Mutating an antibody Fv against a Streptomyces thioredoxin family protein

The target is a thioredoxin family protein from Streptomyces, possibly a single domain of it: MKYASAVIEVNSVEQFSELLDTEPRLIVMFTATWCGPCRAIKPEFDRQSMEHGTVTFASVDIDRTPELARQFRIRQVPTFFAIVDGEQHDNFSGANWQRLDDMVHYLASH

The starting Fv, with each chain numbered sequentially: VH: EVQLQQSGAELVRPGALVKLSCKASGFNIRGYNIHWVKQRPEQGLEWIGRIYTLINYAIYDPKFQGKASITADTSSNTAYLQLSSLTSEDTAVYYCAREIRIGRLTALGYWGQGTSVTVSS VL: DIQMTQSPASLSVSVGETVTITCRASENINNELAWYQQKQGKSPQLLVYAASNLADGVPSRFSGSGSGTQYSLKINSLQSEDFGNYYCQHYVTLYPWTFGGGTKLEIK

Predicted complex (target, then binder):
Amino acid sequence: MKYASAVIEVNSVEQFSELLDTEPRLIVMFTATWCGPCRAIKPEFDRQSMEHGTVTFASVDIDRTPELARQFRIRQVPTFFAIVDGEQHDNFSGANWQRLDDMVHYLASH
Amino acid sequence: EVQLQQSGAELVRPGALVKLSCKASGFNIRGYNIHWVKQRPEQGLEWIGRIYTLINYAIYDPKFQGKASITADTSSNTAYLQLSSLTSEDTAVYYCAREIRIGRLTALGYWGQGTSVTVSS
Amino acid sequence: DIQMTQSPASLSVSVGETVTITCRASENINNELAWYQQKQGKSPQLLVYAASNLADGVPSRFSGSGSGTQYSLKINSLQSEDFGNYYCQHYVTLYPWTFGGGTKLEIK
Repeated sequence: MKYASAVIEVNSVEQFSELLDTEPRLIVMFTATWCGPCRAIKPEFDRQSMEHGTVTFASVDIDRTPELARQFRIRQVPTFFAIVDGEQHDNFSGANWQRLDDMVHYLASH
Repeated sequence: EVQLQQSGAELVRPGALVKLSCKASGFNIRGYNIHWVKQRPEQGLEWIGRIYTLINYAIYDPKFQGKASITADTSSNTAYLQLSSLTSEDTAVYYCAREIRIGRLTALGYWGQGTSVTVSS
Repeated sequence: DIQMTQSPASLSVSVGETVTITCRASENINNELAWYQQKQGKSPQLLVYAASNLADGVPSRFSGSGSGTQYSLKINSLQSEDFGNYYCQHYVTLYPWTFGGGTKLEIK
């Protein structure tokens, strides 16, 4: 059985700008293919995307879209950002399931 | 108080380049879209483009593509409009403006005082 | 590209009168429509957003209405400070933004 995911893979700065225009509650995961901790937390990120339909989940591969990684000053992966109405409200780094859950519930309630 | 303070009037020659500034106070520009609007004498308003300051990405009305360049420096809380290859058609007042953020609405709620650019030979 | 056709181009009216300015979009803009006032020598100021919502500080004698492609700005009991230029503007994100041609409101 293949688990469904509503995570949007962002492949350009232009695509990200479109999300900023249309999505009032946005959580962004910066990731990389070589990142073991990213692979460990990815299933939980996918699961949360299916459970919280009022929150938009996006992922950015720092090697595929390095300009976004530079603009967010990404120095490690995974790194997560909560964005409300285009404004950055919170961020954390590392595969921290509790912080991820807290961030998602924050966005769902706002 | 949200304010956008624009740079002073410019008198420039045809073919030159000019860079106008728009300094924000009362808010951090990072995360707000900053727009630029042109108004020629006795003419209406024309949208030039906007910059998504969170990601340093600008989009333009096609007729300003190649003419205008919009940038921002979030460390100085300032947005810029650069106009190149100036002609008499570029003589206008140029405004910067910020979107209202009430939910997902993008109307322009805050305007700078305008910068007059005069292109003369 | 979405064209905004604004009418009338000018009005000459007296204080105390009620005026209506109209704006037609070439396509449905789903109420993503703003109205601005610009007094002589001043920057534009937002009056109405989302077709019908008054911006902060705008007197209640201003009202916006409409849907689809047809929109109106109404000014009840015109005051001396209301004279100037008025512009509609769509802000549909998939298109370049465009303004209506403007309406000059003058004292009769």

Nothing here rests on binding measurements; every structure and effect is a prediction.

1. Benchmarked against the starting design, our template, the variant with heavy-chain G31S and L54F ranks far lower for predicted binding. In the template, G31 in CDR-H1 grazes target G86, while L54 in CDR-H2 rests against hydrophobic target residues L20, F72 and I83. Both replacements add bulk, but the variant has no reliable pose in which to check for crowding.

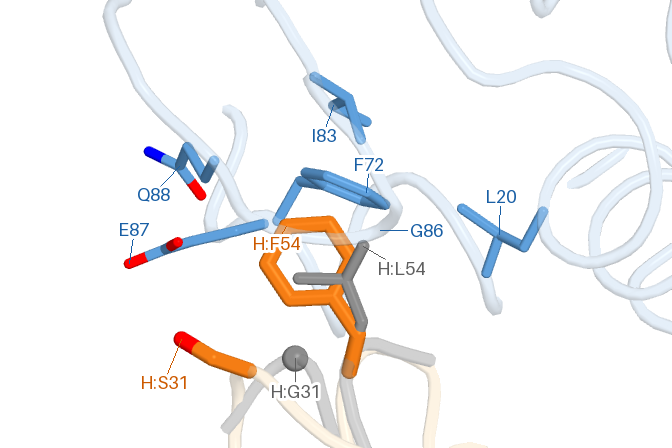
Heavy-chain G31S and L54F overlaid on the template pose near target L20, F72, I83 and G86, with old side chains gray, new ones orange and target residues blue. Throughout, dashed lines are the polar contacts of just the one model drawn; the text follows the consensus of the predictions, so the two can differ.

2. With heavy-chain R50G and L54F, the modelled complex seems far more loosely bound. Its pose is uncertain. Glycine cannot replace the salt bridge from R50 to target D21, a plausible cost, though L54F may also contribute.

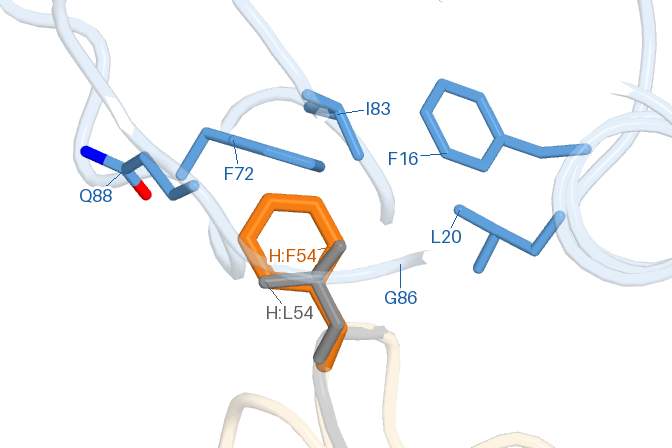
Heavy-chain L54F on the template pose, near target L20, F72 and I83.

3. Next come heavy-chain Y57L and R104N. Predicted affinity for the target: much worsened. Y57 lies against target V13, E14 and S17 on a helix, while R104 in CDR-H3 only brushes target D21, T22 and D85. Leucine may cover the helix less well than a broad ring, but no dependable pose confirms this.

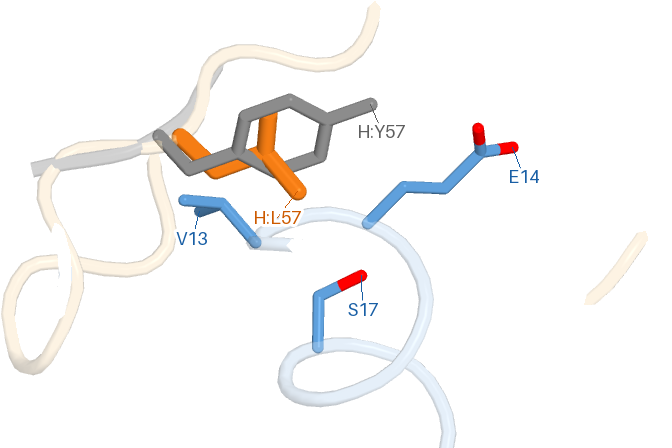
Heavy-chain Y57L on the template pose, beside target V13, E14 and S17.

4. The predicted outcome of heavy-chain G31Y and L54V is a large loss of binding. The variant cannot be placed with confidence. Tyrosine may crowd target G86, or the shorter valine may fall short of target L20, F72 and I83.

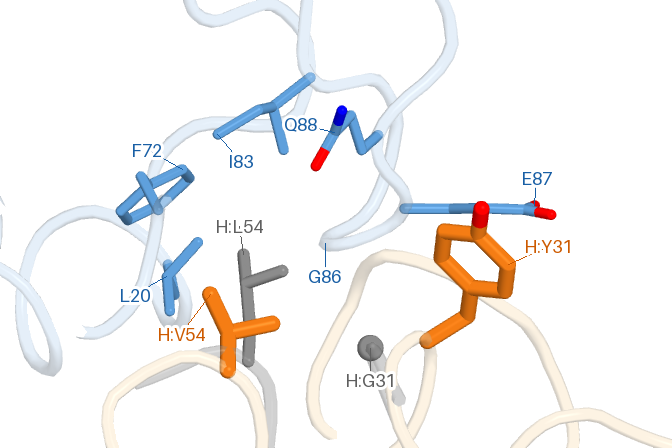
Heavy-chain G31Y and L54V on the template pose, near target L20, F72, I83 and G86.

5. In the variant with heavy-chain I55L and light-chain T93S, the binder's predicted hold is much weaker. No trustworthy pose emerges. I55 nestles among target V13, F16, S17, L20, L68 and F72, and T93 in CDR-L3 leans on target D21. Leucine keeps isoleucine's size but branches differently, which could matter in so enclosed a site; the serine's share is unknown.

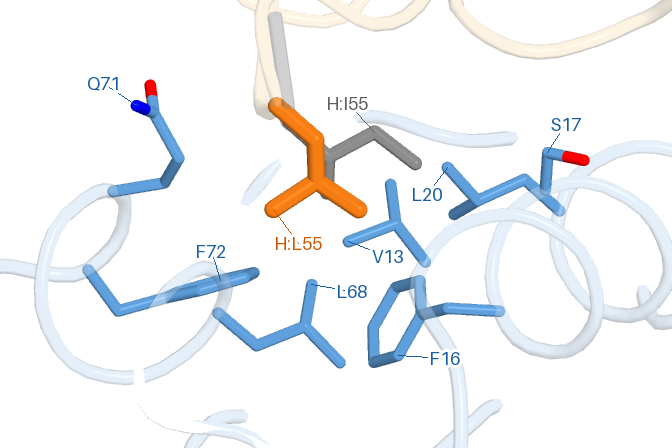
Heavy-chain I55L on the template pose, among target V13, F16, L20, L68 and F72.

6. Against the template, the variant with light-chain T93M and L94R ranks higher for predicted binding. Methionine touches target D21 as threonine does, and position 94 has no stable contact before or after. Added positive charge may suit this acidic surface, but the direct contacts do not explain the gain. Both mutations enter the template.

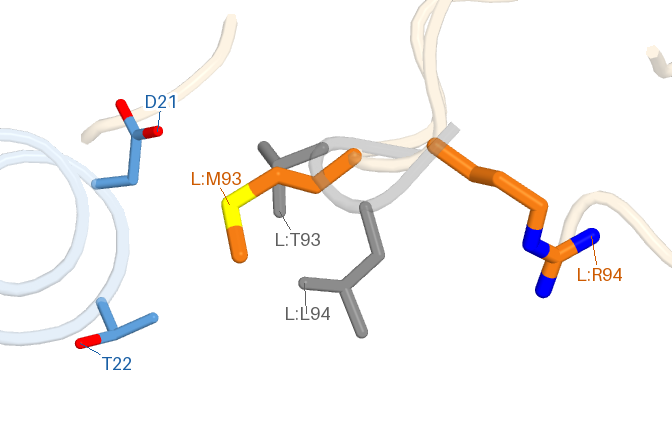
Light-chain T93M and L94R, with target D21 and T22.

7. With heavy-chain G103S and light-chain M93S, the complex is predicted to be far more loosely bound. Heavy-chain position 103 trades a glancing contact with target D85 for packing on target G86, while light-chain S93 only skims target D21 and T22. Heavy-chain I102 gains contact with target E87, but heavy-chain R30 loses its hydrogen bond to target Q88. The added side chain may be shifting CDR-H3, although its effect is not isolated.

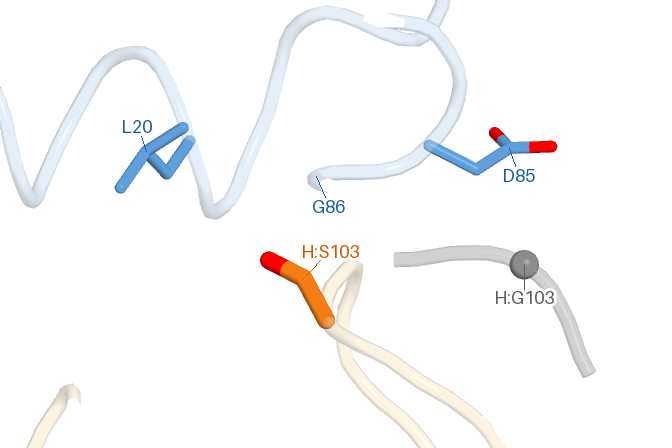
Heavy-chain G103S near target L20, D85 and G86, with the template laid onto the new pose.

8. Now consider heavy-chain Y57S and G103H. Expected affinity: sharply worsened. Serine gives up the ring covering target V13, E14 and S17, and histidine adds bulk where glycine sits near target D85. Either could hurt, and the pose is unresolved.

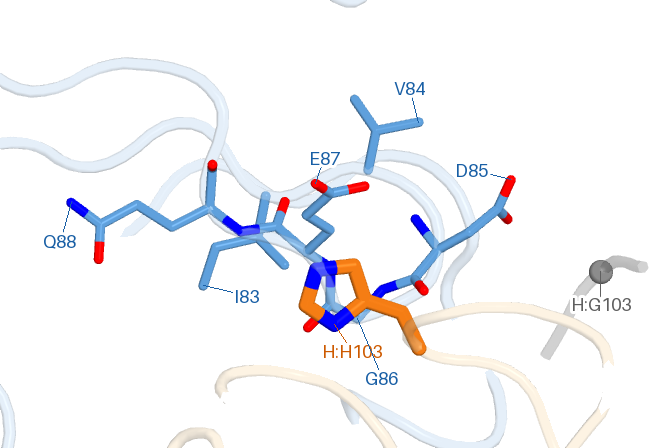
Heavy-chain G103H on the template pose, beside target D85, G86 and E87.

9. The computed outcome of heavy-chain I55V and N56D is a large loss of binding. Valine removes a carbon from the side chain filling the hydrophobic site around target F16, L20 and F72. Aspartate puts negative charge where N56 grazes target Q71. With no reliable pose, we can only infer that this site is sensitive to shape, as variant 5 also suggests.

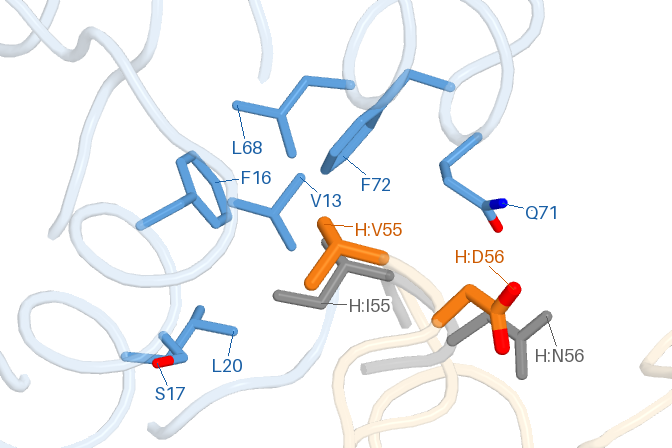
Heavy-chain I55V and N56D on the template pose, near target F16, L20, Q71 and F72.

10. With heavy-chain R101K and R104I, the binder's modelled hold is much weaker. In the template, R101 forms a salt bridge with target E87, and R104 packs against target D21 and T22 while hydrogen bonding to the D21 backbone. Lysine keeps the charge with different geometry, whereas isoleucine has no polar side-chain group. These contacts may suffer, but the pose is too uncertain to tell.

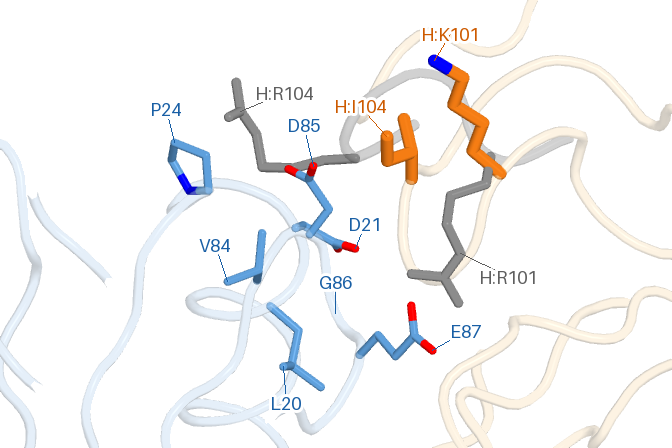
Heavy-chain R101K and R104I on the template pose, near target D21, D85 and E87.

11. Benchmarked against the template, heavy-chain G103S with R104P ranks far lower for predicted binding. No convincing pose is found. Glycine near target D85 allows unusual backbone angles, whereas proline restricts the backbone and cannot donate arginine's hydrogen bond to target D21. Together they may distort CDR-H3.

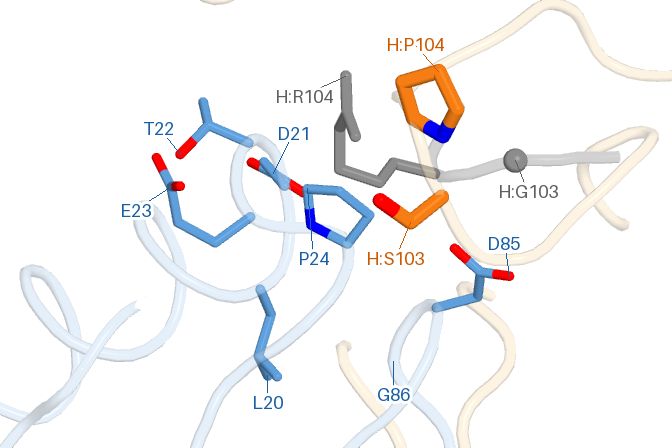
Heavy-chain G103S and R104P, near target D21, T22, D85 and G86.

12. With heavy-chain N56G and light-chain E32L, the modelled complex seems much looser. The variant has no settled pose. N56 only brushes target Q71, and E32 in CDR-L1 makes no lasting contact, so the contacts leave this loss unexplained.

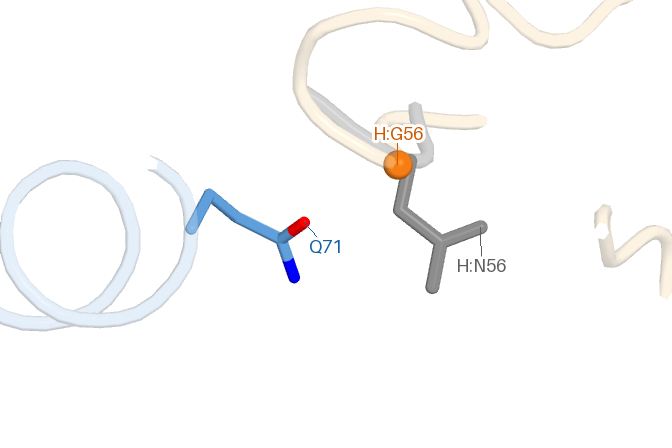
Heavy-chain N56G beside target Q71.

13. Next are heavy-chain Y52N and L54F. Predicted affinity: worsened. Y52 packs against target S17, L20 and D21 and hydrogen bonds to D21; asparagine scarcely reaches them. F54 keeps target L20 and F72 and adds I83 and Q88, so phenylalanine can fit here. Heavy-chain N33, R50 and R101 gain hydrogen bonds to target D21, S17 and the L20 backbone, respectively, while heavy-chain I55 loses target V13. The new bonds apparently do not repay the lost contacts.

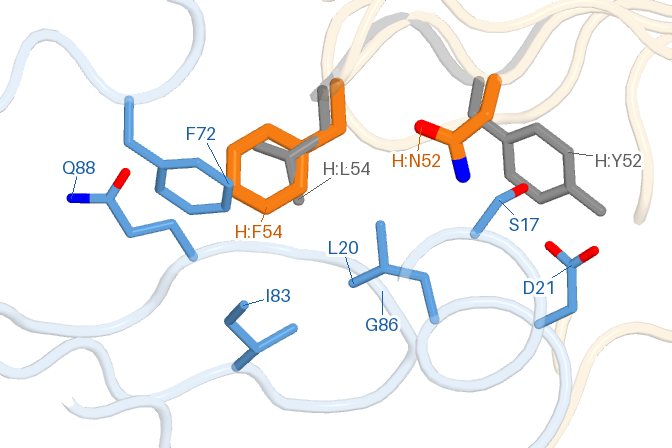
Heavy-chain Y52N and L54F, with target S17, L20, D21, F72, I83 and Q88.

14. The predicted outcome of heavy-chain R101Y and R104H is no real change in binding. The pose, however, is different. The arginines' contacts with target E87, D21 and T22 give way to Y101 against target R70 and H104 against target R75. Aromatic rings can pack well with arginine, but this says little about their fit at the original site. The template is kept.

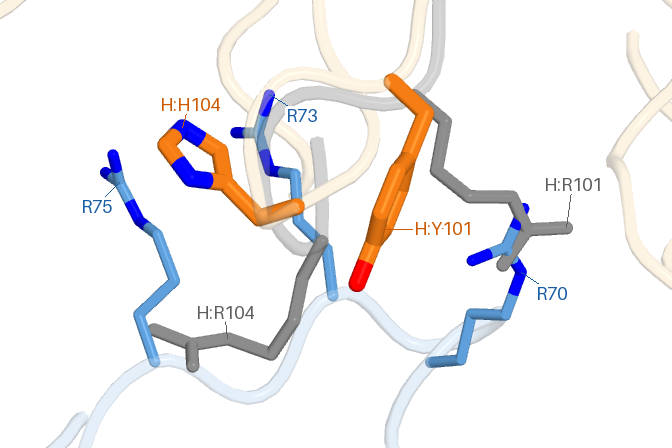
Heavy-chain R101Y and R104H near target R70, R73 and R75, with the template laid onto the new pose.

15. In the variant with light-chain M93S and Y95R, the binder's predicted hold is much stronger. Serine hydrogen bonds to target D21, where methionine only packs. Y95 grazes D21, and R95 makes no steady contact. Nearby, light-chain R94 now hydrogen bonds to target S17 and lies against E18, and heavy-chain L105 forms a backbone-to-backbone hydrogen bond with target D21. Since S93 also appears in the poorer variants 5 and 7, its value probably depends on its surroundings, and R95 may help indirectly. Both mutations join the template.

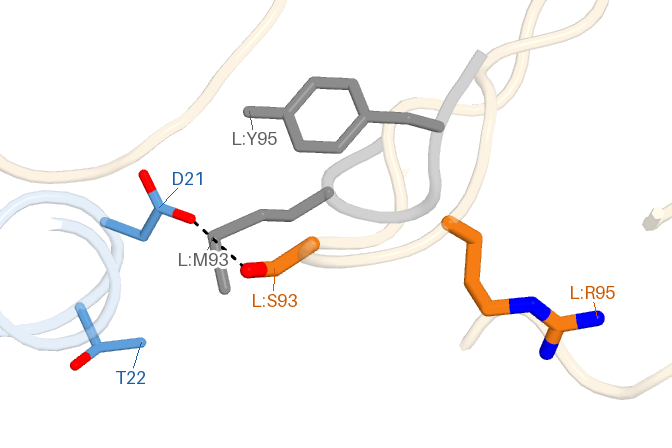
Light-chain M93S and Y95R, with target D21 and T22.

16. Against the template, the variant with heavy-chain G31R and L105F ranks lower for predicted binding. G31 only skims target D85 and G86, whereas R31 makes a salt bridge with target E87, and heavy-chain N56 now packs against target Q71. However, F105 loses the leucine's packing and backbone bond with target D21, and light-chain S93 loses its bond there too. The losses at D21 seem to outweigh the new salt bridge.

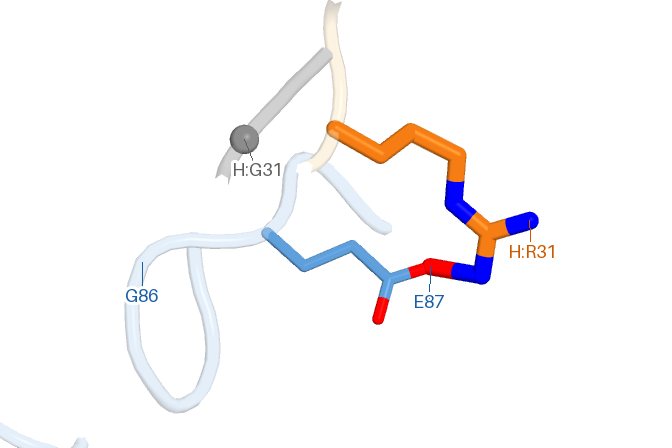
Heavy-chain G31R beside target G86 and E87.

The best design is variant 15, which carries light-chain T93S, L94R and Y95R and is predicted to bind far better than the start, with a confidently modelled interface: VH: EVQLQQSGAELVRPGALVKLSCKASGFNIRGYNIHWVKQRPEQGLEWIGRIYTLINYAIYDPKFQGKASITADTSSNTAYLQLSSLTSEDTAVYYCAREIRIGRLTALGYWGQGTSVTVSS VL: DIQMTQSPASLSVSVGETVTITCRASENINNELAWYQQKQGKSPQLLVYAASNLADGVPSRFSGSGSGTQYSLKINSLQSEDFGNYYCQHYVSRRPWTFGGGTKLEIK

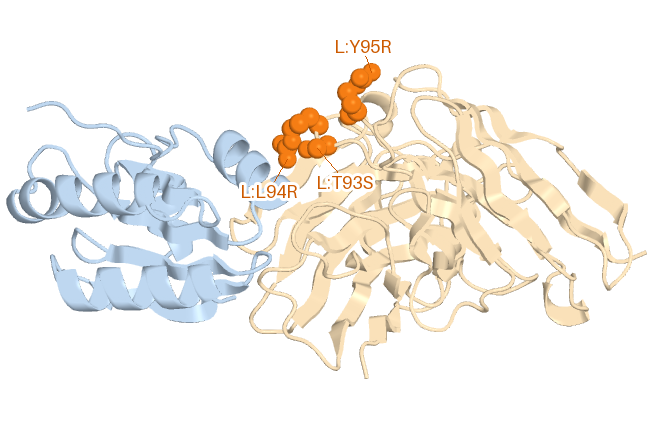
The final complex, with the target pale blue, the binder pale orange and side chains that differ from the start as orange spheres.

What does this target want? The predictions favor hydrophobic packing beside a polar network. Heavy-chain L54 and I55 supply aliphatic side chains to the patch around target F16, L20, L68, F72 and I83, while the rings of heavy-chain Y52 and Y57 cover the helix from target V13 to D21. Target D21 anchors the network, with salt bridges from heavy-chain R50 and light-chain R94, and hydrogen bonds from heavy-chain Y52, light-chain S93 and the heavy-chain L105 backbone. At the edges, heavy-chain R30 bonds to the target Q71 backbone and heavy-chain R101 rests on target D85.

The predictions also favor keeping S93, R94 and R95 together in CDR-L3. They argue against reshaping heavy-chain positions 54 and 55, removing the tyrosine rings, enlarging heavy-chain G31 or G103, or trading contacts at target D21 for peripheral ones. Because the mutations come in pairs, each of these cautions remains an inference.